This site poses a mixed chemical problem: aliphatic side chains on its helices lie beside charged glutamates, so a binder must cover a greasy surface without stranding the charges. The target is a SWIM-type domain-containing protein from Candidatus Bathyarchaeota archaeon, and the binder is a nanobody. All structures and binding changes here are computed, and none is confirmed by measurement.

Target: MGLERMVEKAERLVRQGRVIYLGGGRYNVIGDHGTYLVNMLPDGKLTCTCQGFQTRRVCSHVAAVIILREIRGFK

Starting nanobody: QLQLVESGGGLVQAGGSMRLSCAASRNIFSGLMGWHRQAPGKQRELVAKIFFFFTDYADSVKGRFTISRDNTKNTVYLQMNSLKVEDTAVYYCAAREPLSRDTYWGQGTQVTVSS

Predicted starting complex, target first:
């Protein structure tokens, strides 16, 4: 599945208000089938508790957090 | 509105290398950026995409082409190695901003690979 489809899913999550900042670099991402924790580490790396991230190091939940941060102007 | 300007194209011998640049008129770090190409008589095809630090490539260019970006210059690059005659095409830079349906295209840069 391509990068474009992953980004499109991430955009849907952002539009639907499913990306919730918890403080301390942590975000809940409410997916279709569960809620996942995305953590932004001090060095700027992002991690996610979902299986897709554990195997491929990239997922729509991480992409959604990236998009939300850009819209809100986080660095 | 976003403007994209490609550069770096030209004539190169098969087996050679070339780097294309795509300068954006403003910051697009969180955008979905990419390169497409169109050879004479063929439809435009995806070559590579980049989002943040994540990349994806067409099978025909994997291992030979590398997409990268320099966010301080608002520029995306396509490093093309081991070029083949079949890589001859007009190469187009494309960008889509987050949450937008609009794709912005550059004017294209010609790459000609001679045998």
């Amino acid at each position: 599945m391509g990068l474009e489809r992953m980004v499109e899913k991430a955009e849907r999550l952002v539009r639907q208000g499913r990306v919730i900042y918890l403080g301390g670099g942590r975000y809940n991402v409410i997916g279709d089938h569960g809620t996942y924790l995305v953590n932004m580490l001090p060095d700027g790396k992002l991690t996610c508790t979902c299986q897709g991230f554990q195997t491929r190091r990239v997922c729509s939940h991480v992409a959604a957090v990236i998009i939300l941060r850009e819209i809100r102007g986080f660095k | 509105q976003l403007q994209l300007v490609e550069s770096g194209g030209g004539l190169v011998q098969a087996g050679g290398s070339m780097r294309l640049s795509c300068a954006a008129s403003r910051n697009i770090f969180s955008g979905l950026m990419g390169w497409h190409r169109q050879a004479p008589g063929k439809q435009r095809e995806l070559v590579a995409k980049i989002f943040f630090f994540f990349t994806d490539y067409a099978d025909s260019v994997k291992g030979r082409f590398t997409i990268s970006r320099d966010n301080t210059k608002n520029t995306v690059y396509l490093q093309m190695n081991s070029l083949k005659v079949e890589d001859t095409a007009v190469y187009y830079c494309a960008a889509r901003e987050p949450l937008s349906r609009d794709t912005y295209w550059g004017q294209g840069t010609q790459v000609t690979v001679s045998s």

Numbering runs sequentially along each chain, with no antibody scheme. Residues belong to the binder unless marked as the target's.

## Candidate 1

F51V+F52D+L99R alters CDR2 and CDR3. F51 rests against target L3, V7, A63, I66 and I67, and F52 against target I66. L99 meets target E11, V14, R15, I67 and I71, and its backbone hydrogen-bonds to that glutamate. This variant is predicted to bind far less tightly than the starting design. It cannot be placed reliably on the target. Shrinking one hydrophobic side chain and charging two others plausibly undermines the interface.

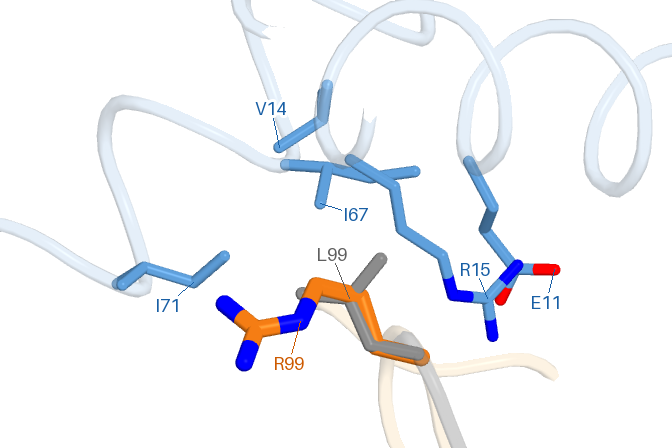
L99R laid onto the earlier design's pose, with the old side chain gray, the new one orange, and target E11, V14, R15, I67 and I71 blue. Only one of the repeated predictions is pictured each time, with dashes for its possible hydrogen bonds; the discussion ignores those that don't recur across predictions.

## Candidate 2

F52M+L99W replaces the ring touching target I66 and the leucine lying between target E11 and I71. It yields a binder expected to grip less firmly than the running best. M52 and W99 keep most of those contacts, but F51 loses target I66, F54 loses target V62, and P98 loses target I67. The new shapes may unsettle neighboring packing.

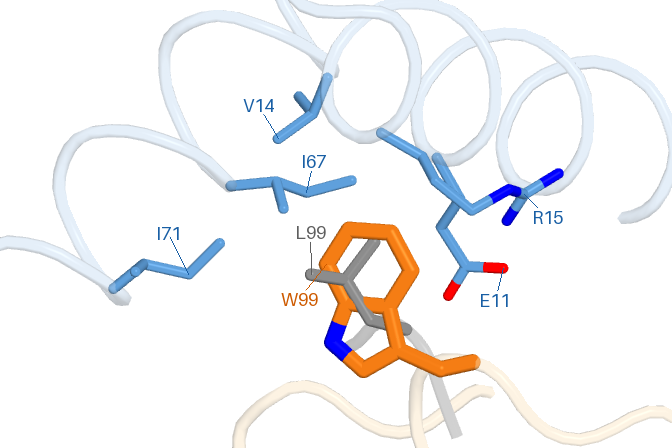
L99W with target E11, V14, R15, I67 and I71.

## Candidate 3

F51I+F52L makes aliphatic residues of the two rings that share target I66. Predicted engagement fades sharply, and no reliable binding arrangement emerges. Both replacements are greasy, which suggests that ring size or shape matters at one or both positions.

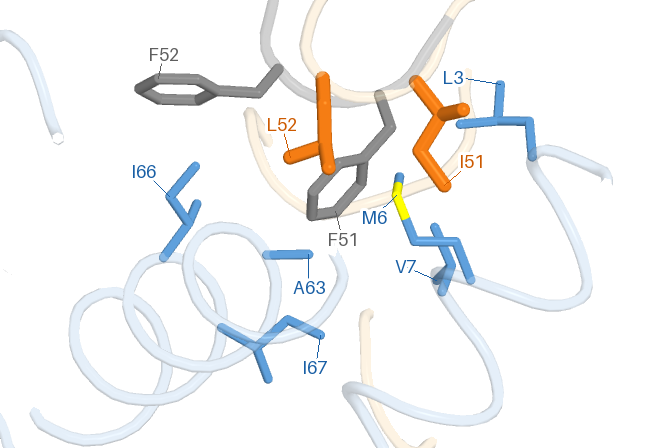
F51I+F52L with target L3, M6, V7, A63, I66 and I67.

## Candidate 4

L32I moves the branch point of a CDR1 side chain touching target L3 and E4. Taken alone, it is predicted to bind about as tightly as the running best. I32 meets target V7 instead, and R96 gains a salt bridge to target E4. The trade appears even, and the starting design stays.

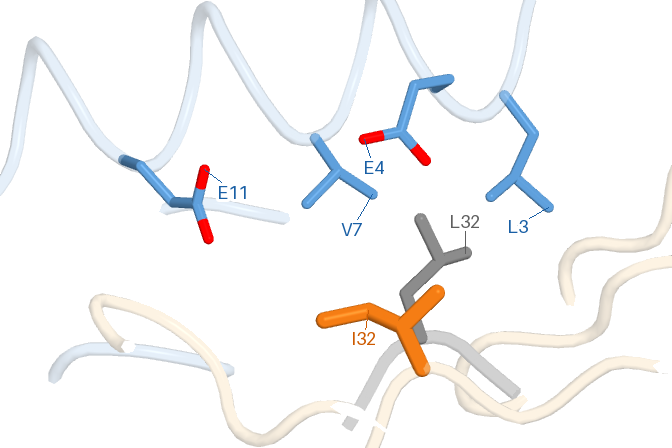
L32I with target L3, E4, V7 and E11.

## Candidate 5

F52Y+T103Y edits the ring on target I66 and a CDR3 threonine with no lasting target contact. It yields a binder computed to grip more firmly, which becomes the running best. Y52 keeps target I66, reaches target L46 and hydrogen-bonds to the backbone of target G44, while Y103 hydrogen-bonds to target E4. Either tyrosine could be responsible, since each adds a polar anchor.

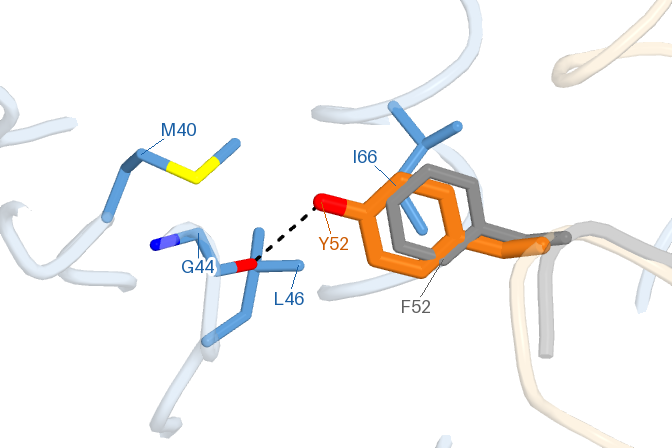
F52Y with target M40, G44, L46 and I66.

## Candidate 6

Y52F+D56P+R96L changes the tyrosine bonded to target G44, an aspartate against target L3, and an arginine paired with target E11. Modelled engagement likely fades. The nanobody sits differently, with F52 at target E8 and E11, P56 at target I71 and F74, and L96 at target E70. The polar groups removed may have helped set its orientation.

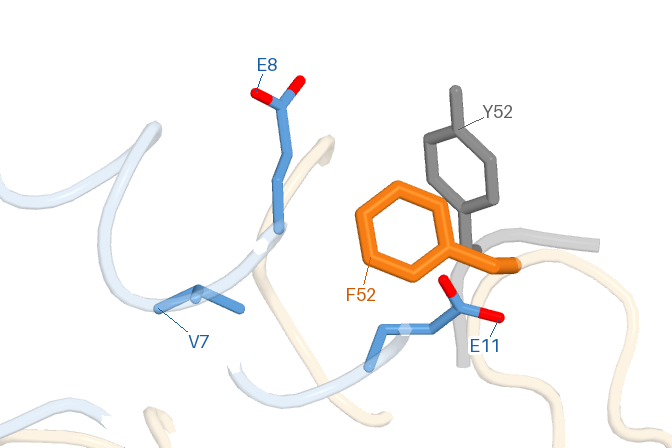
Y52F, with the old binder laid onto the new pose, near target V7, E8 and E11.

## Candidate 7

S30F+S100H replaces a CDR1 serine hydrogen-bonded to target E70 and a CDR3 serine that grazes target E11. The variant may well bind as tightly as the running best, by prediction, and is not kept. F30 leans on target I66 and E70, while H100 finds no steady partner. Added packing perhaps offsets the lost hydrogen bond.

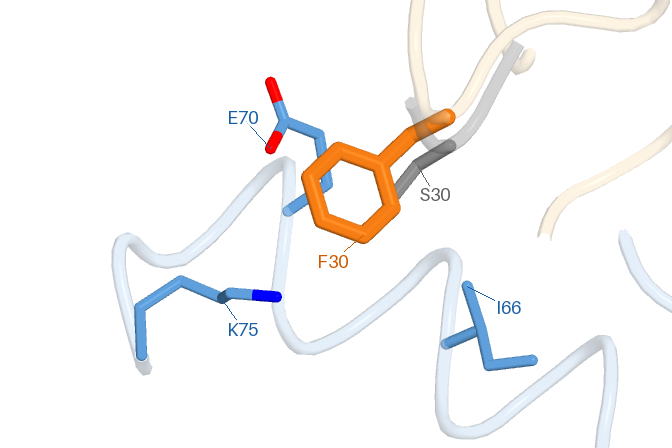
S30F with target I66, E70 and K75.

## Candidate 8

Y52P+F53G exchanges the tyrosine at target G44, L46 and I66, along with a neighbor that has no stable contact. It yields a binder predicted to grip less firmly than the running best. P52 retains only target I66, and G53 stays unengaged. F54 gains target L3 and M6, but S30 loses its bond to target E70. Losing the tyrosine's reach and altering the loop's flexibility could both contribute.

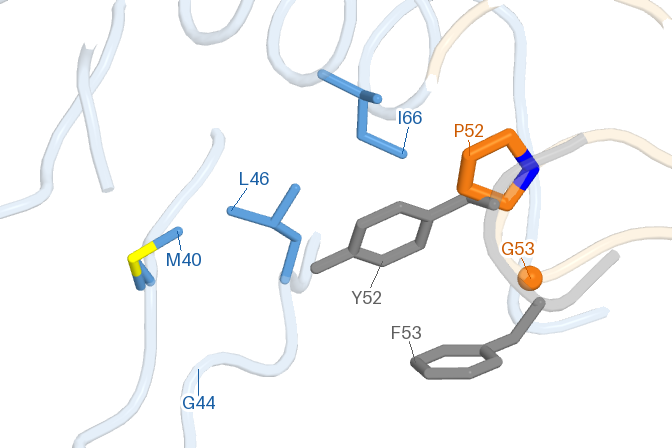
Y52P+F53G with target M40, G44, L46 and I66.

## Candidate 9

F53Y adds a hydroxyl to a CDR2 ring that lacks a steady partner. Computed engagement likely intensifies, and the edit joins the running best. Y53 lies along target K45 and hydrogen-bonds to the backbone of target L46. The hydroxyl appears to fasten an idle ring to an available backbone group on the target's strand.

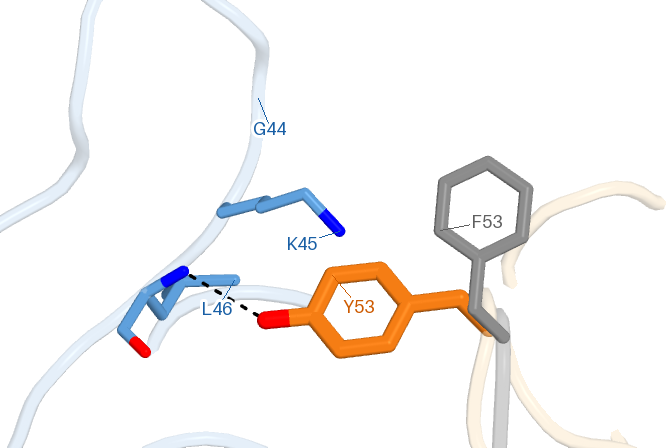
F53Y with target G44, K45 and L46.

## Candidate 10

S30Y+E97K enlarges the serine bonded to target E70 and reverses a CDR3 charge at the fringe of target E11. The variant is expected to bind about as tightly as the running best and is set aside. Y30 covers target I66 and E70 without the hydrogen bond, and R96 gains a salt bridge to target E4. K97 still only brushes target E11, perhaps too loosely for opposite charges to help.

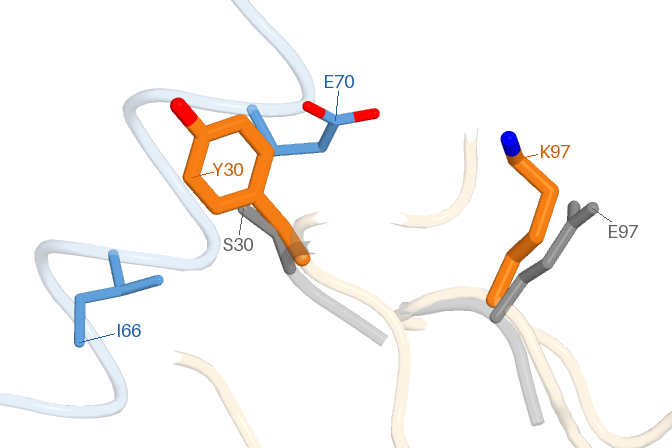
S30Y+E97K with target I66 and E70.

## Candidate 11

F54M puts a flexible chain in place of the CDR2 ring on target V58 and V62. It yields a binder modelled to grip less firmly than the running best. M54 keeps target V58 but trades target V62 for M6, and Y53 slips off target K45. The rigid ring probably fits the valines better and may steady its neighbor.

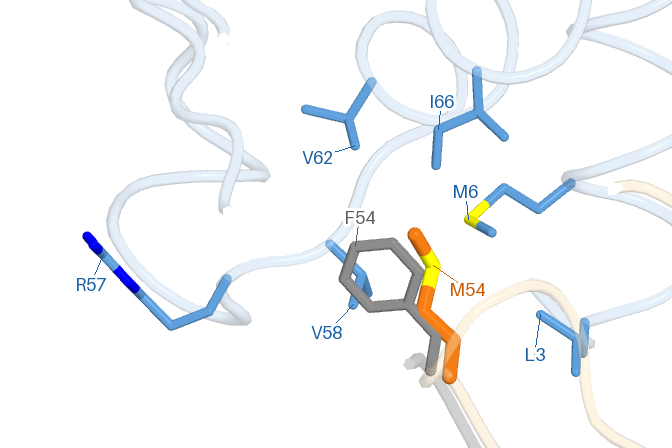
F54M with target L3, M6, R57, V58, V62 and I66.

## Candidate 12

F51W+Y53S+F54L edits the ring amid the target's helices, the tyrosine on its strand, and the ring on target V58 and V62. Predicted engagement likely weakens. W51 keeps the partners of F51, S53 disengages, and L54 touches target L3 and V58. Y52 also loses target G44 and L46, and S30 its bond to target E70. Release of the strand is a plausible cause, though the tryptophan's own effect is unresolved.

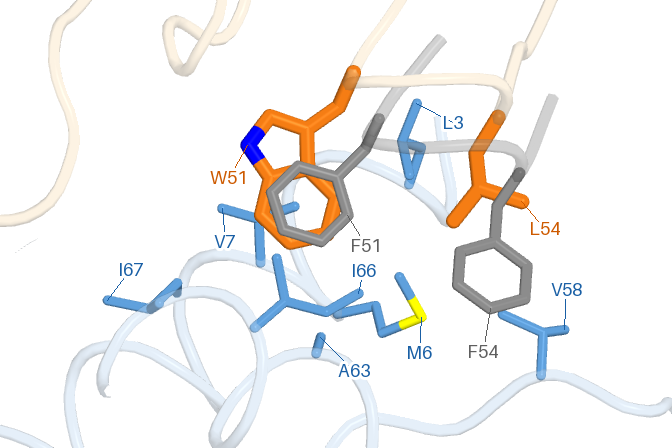
F51W+F54L with target L3, M6, V7, V58, A63, I66 and I67.

## Candidate 13

T55V swaps a hydroxyl for a methyl on a CDR2 residue that skims target L3. Taken alone, it is computed to bind about as tightly as the running best, which stays. V55 remains marginal, which may explain the indifference, although D56 loses its hydrogen bond to the backbone of target L3.

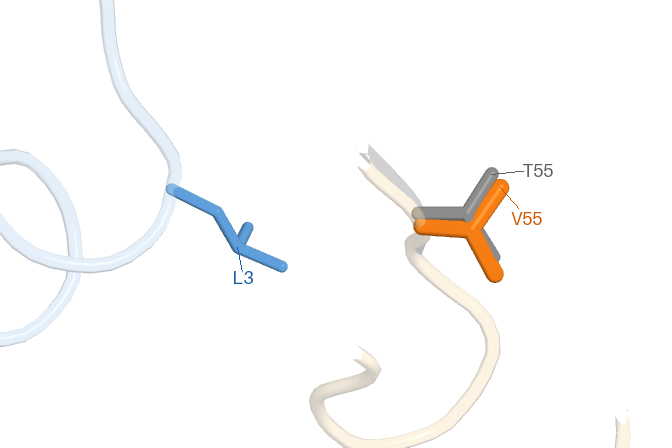
T55V with target L3.

## Candidate 14

S30N+F54M changes the serine bonded to target E70 and the ring on target V58 and V62. It yields a binder expected to grip less firmly than the running best. N30 touches target E70 without bonding, and M54 meets target L3 and V58. Y52 loses target G44 and L46, and Y53 loses target K45. The resemblance to candidate 11 suggests that F54M accounts for at least part of the decline.

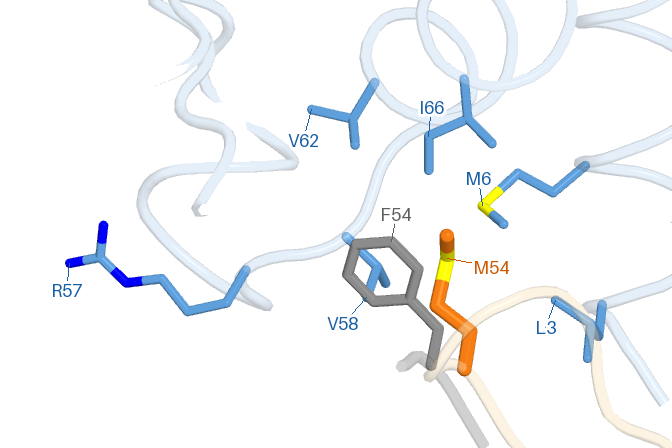
F54M with target L3, M6, R57, V58, V62 and I66.

## Candidate 15

F29R+S30N+D56E replaces an unengaged CDR1 ring, the serine bonded to target E70, and the aspartate bonded to the backbone of target L3. Modelled engagement likely intensifies, and all three edits enter the running best. R29 lies against target E70 and hydrogen-bonds to its backbone, while N30 scarcely reaches it. E56 keeps the bond to target L3 and adds target G2.

Nearby, R96 gains a salt bridge and Y103 gains packing with target E4, while K49 loses its packing there and L32 and F51 release target L3. Longer side chains at the rim may anchor the binder better, but no single edit can take the credit.

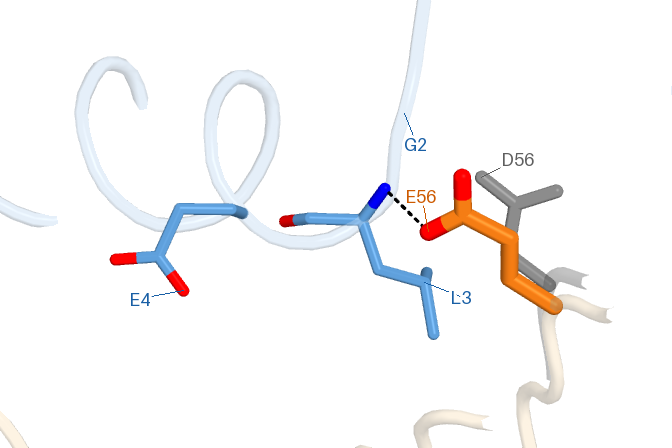
D56E with target G2, L3 and E4.

## Candidate 16

N30L+F51I+S100T changes the ring on target V7, A63, I66 and I67, plus marginal residues near target E70 and E11. The variant is predicted to bind far less tightly than the running best. L30 meets target I67 and E70, T100 is unengaged, and I51 retains only target V7. Y52 leaves the strand, and P98 leaves target I67. As in candidates 1 and 3, a smaller residue at 51 probably underfills the core, though that change is never tested alone.

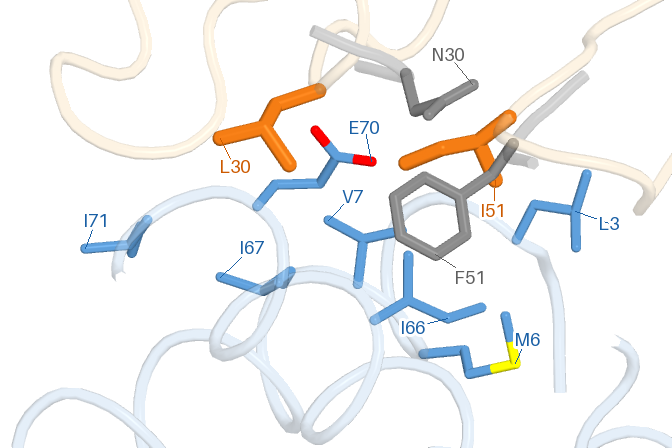
F51I+N30L with target L3, M6, V7, I66, I67, E70 and I71.

## Candidate 17

Y53S+E56D+L99G shortens the tyrosine on target K45 and L46, the glutamate on target G2 and L3, and the leucine on target E11, R15, I67 and I71. It yields a binder computed to grip less firmly than the running best. S53 disengages, D56 merely touches target L3, and G99 keeps just its backbone bond to target E11. Y52 also loses its bond to target G44. New contacts elsewhere with target L3 and I66 apparently cannot repay these losses.

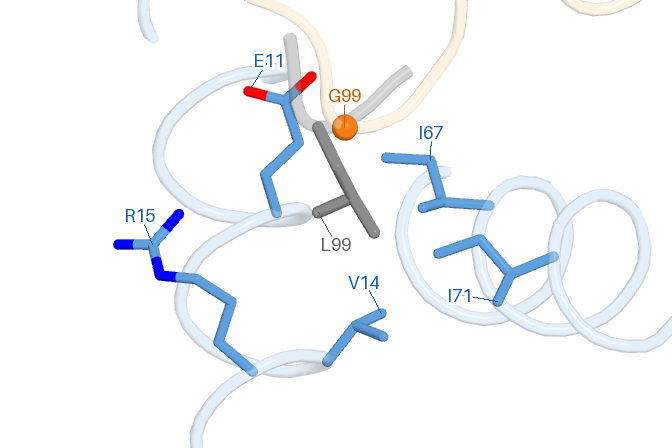
L99G with target E11, V14, R15, I67 and I71.

## Candidate 18

L99W+Y103R replaces that same leucine and the tyrosine hydrogen-bonded to target E4. Predicted engagement likely fades. W99 keeps the leucine's partners and adds target V14, and R103 forms salt bridges with target E4 and E8. However, Y52 loses target G44 and L46, and P98 loses target I67, as it does in candidate 2. The bulky indole may displace its neighbors, though the arginine could also contribute.

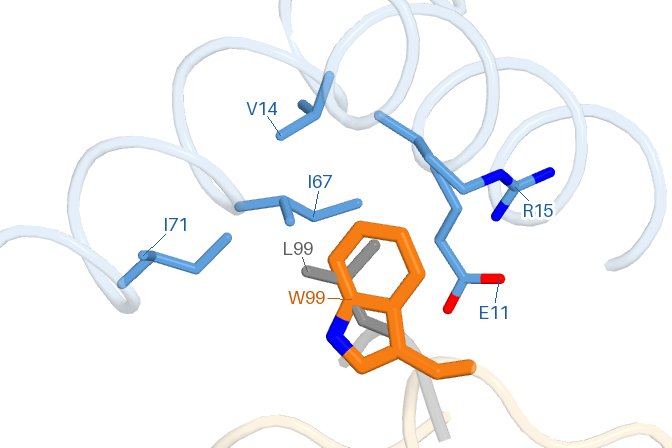
L99W with target E11, V14, R15, I67 and I71.

## What the target wants

The overall best is candidate 15, which carries F29R+S30N+F52Y+F53Y+D56E+T103Y. Its interface is modelled with confidence, and it is predicted to bind far better than the start.

Final nanobody: QLQLVESGGGLVQAGGSMRLSCAASRNIRNGLMGWHRQAPGKQRELVAKIFYYFTEYADSVKGRFTISRDNTKNTVYLQMNSLKVEDTAVYYCAAREPLSRDYYWGQGTQVTVSS

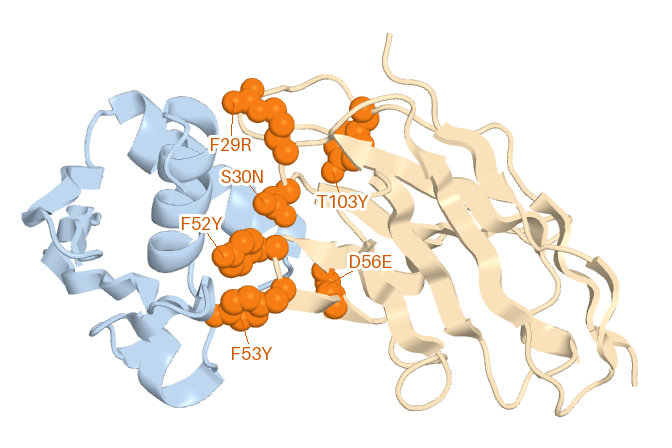
The final complex, with the target pale blue, the binder pale orange, and side chains that differ from the start as orange spheres.

The predictions favor an aromatic CDR2. F51 fills the patch at target V7, A63, I66 and I67, and F54 covers target V58 and V62. Tyrosines at 52 and 53 combine packing with hydrogen bonds to the backbone of target G44 and L46. The evidence is cleanest for Y53 and F54, where single edits isolate the effect.

Around that core, they favor a medium-sized hydrophobe, L99, beside target I67 and I71, and polar anchors at the rim. K49, R96 and Y103 meet target E4, and R96 also pairs with target E11. R29 and E56 reach the backbone of target E70 and L3, respectively. Positions 30, 32 and 55 appear more tolerant.

The predictions disfavor designs with small aliphatic residues at 51, methionine at 54, or tryptophan, glycine or arginine at 99, although most of these come bundled with other edits. They also caution against gaining local contacts at the cost of pulling the CDR2 tyrosines off the target's strand.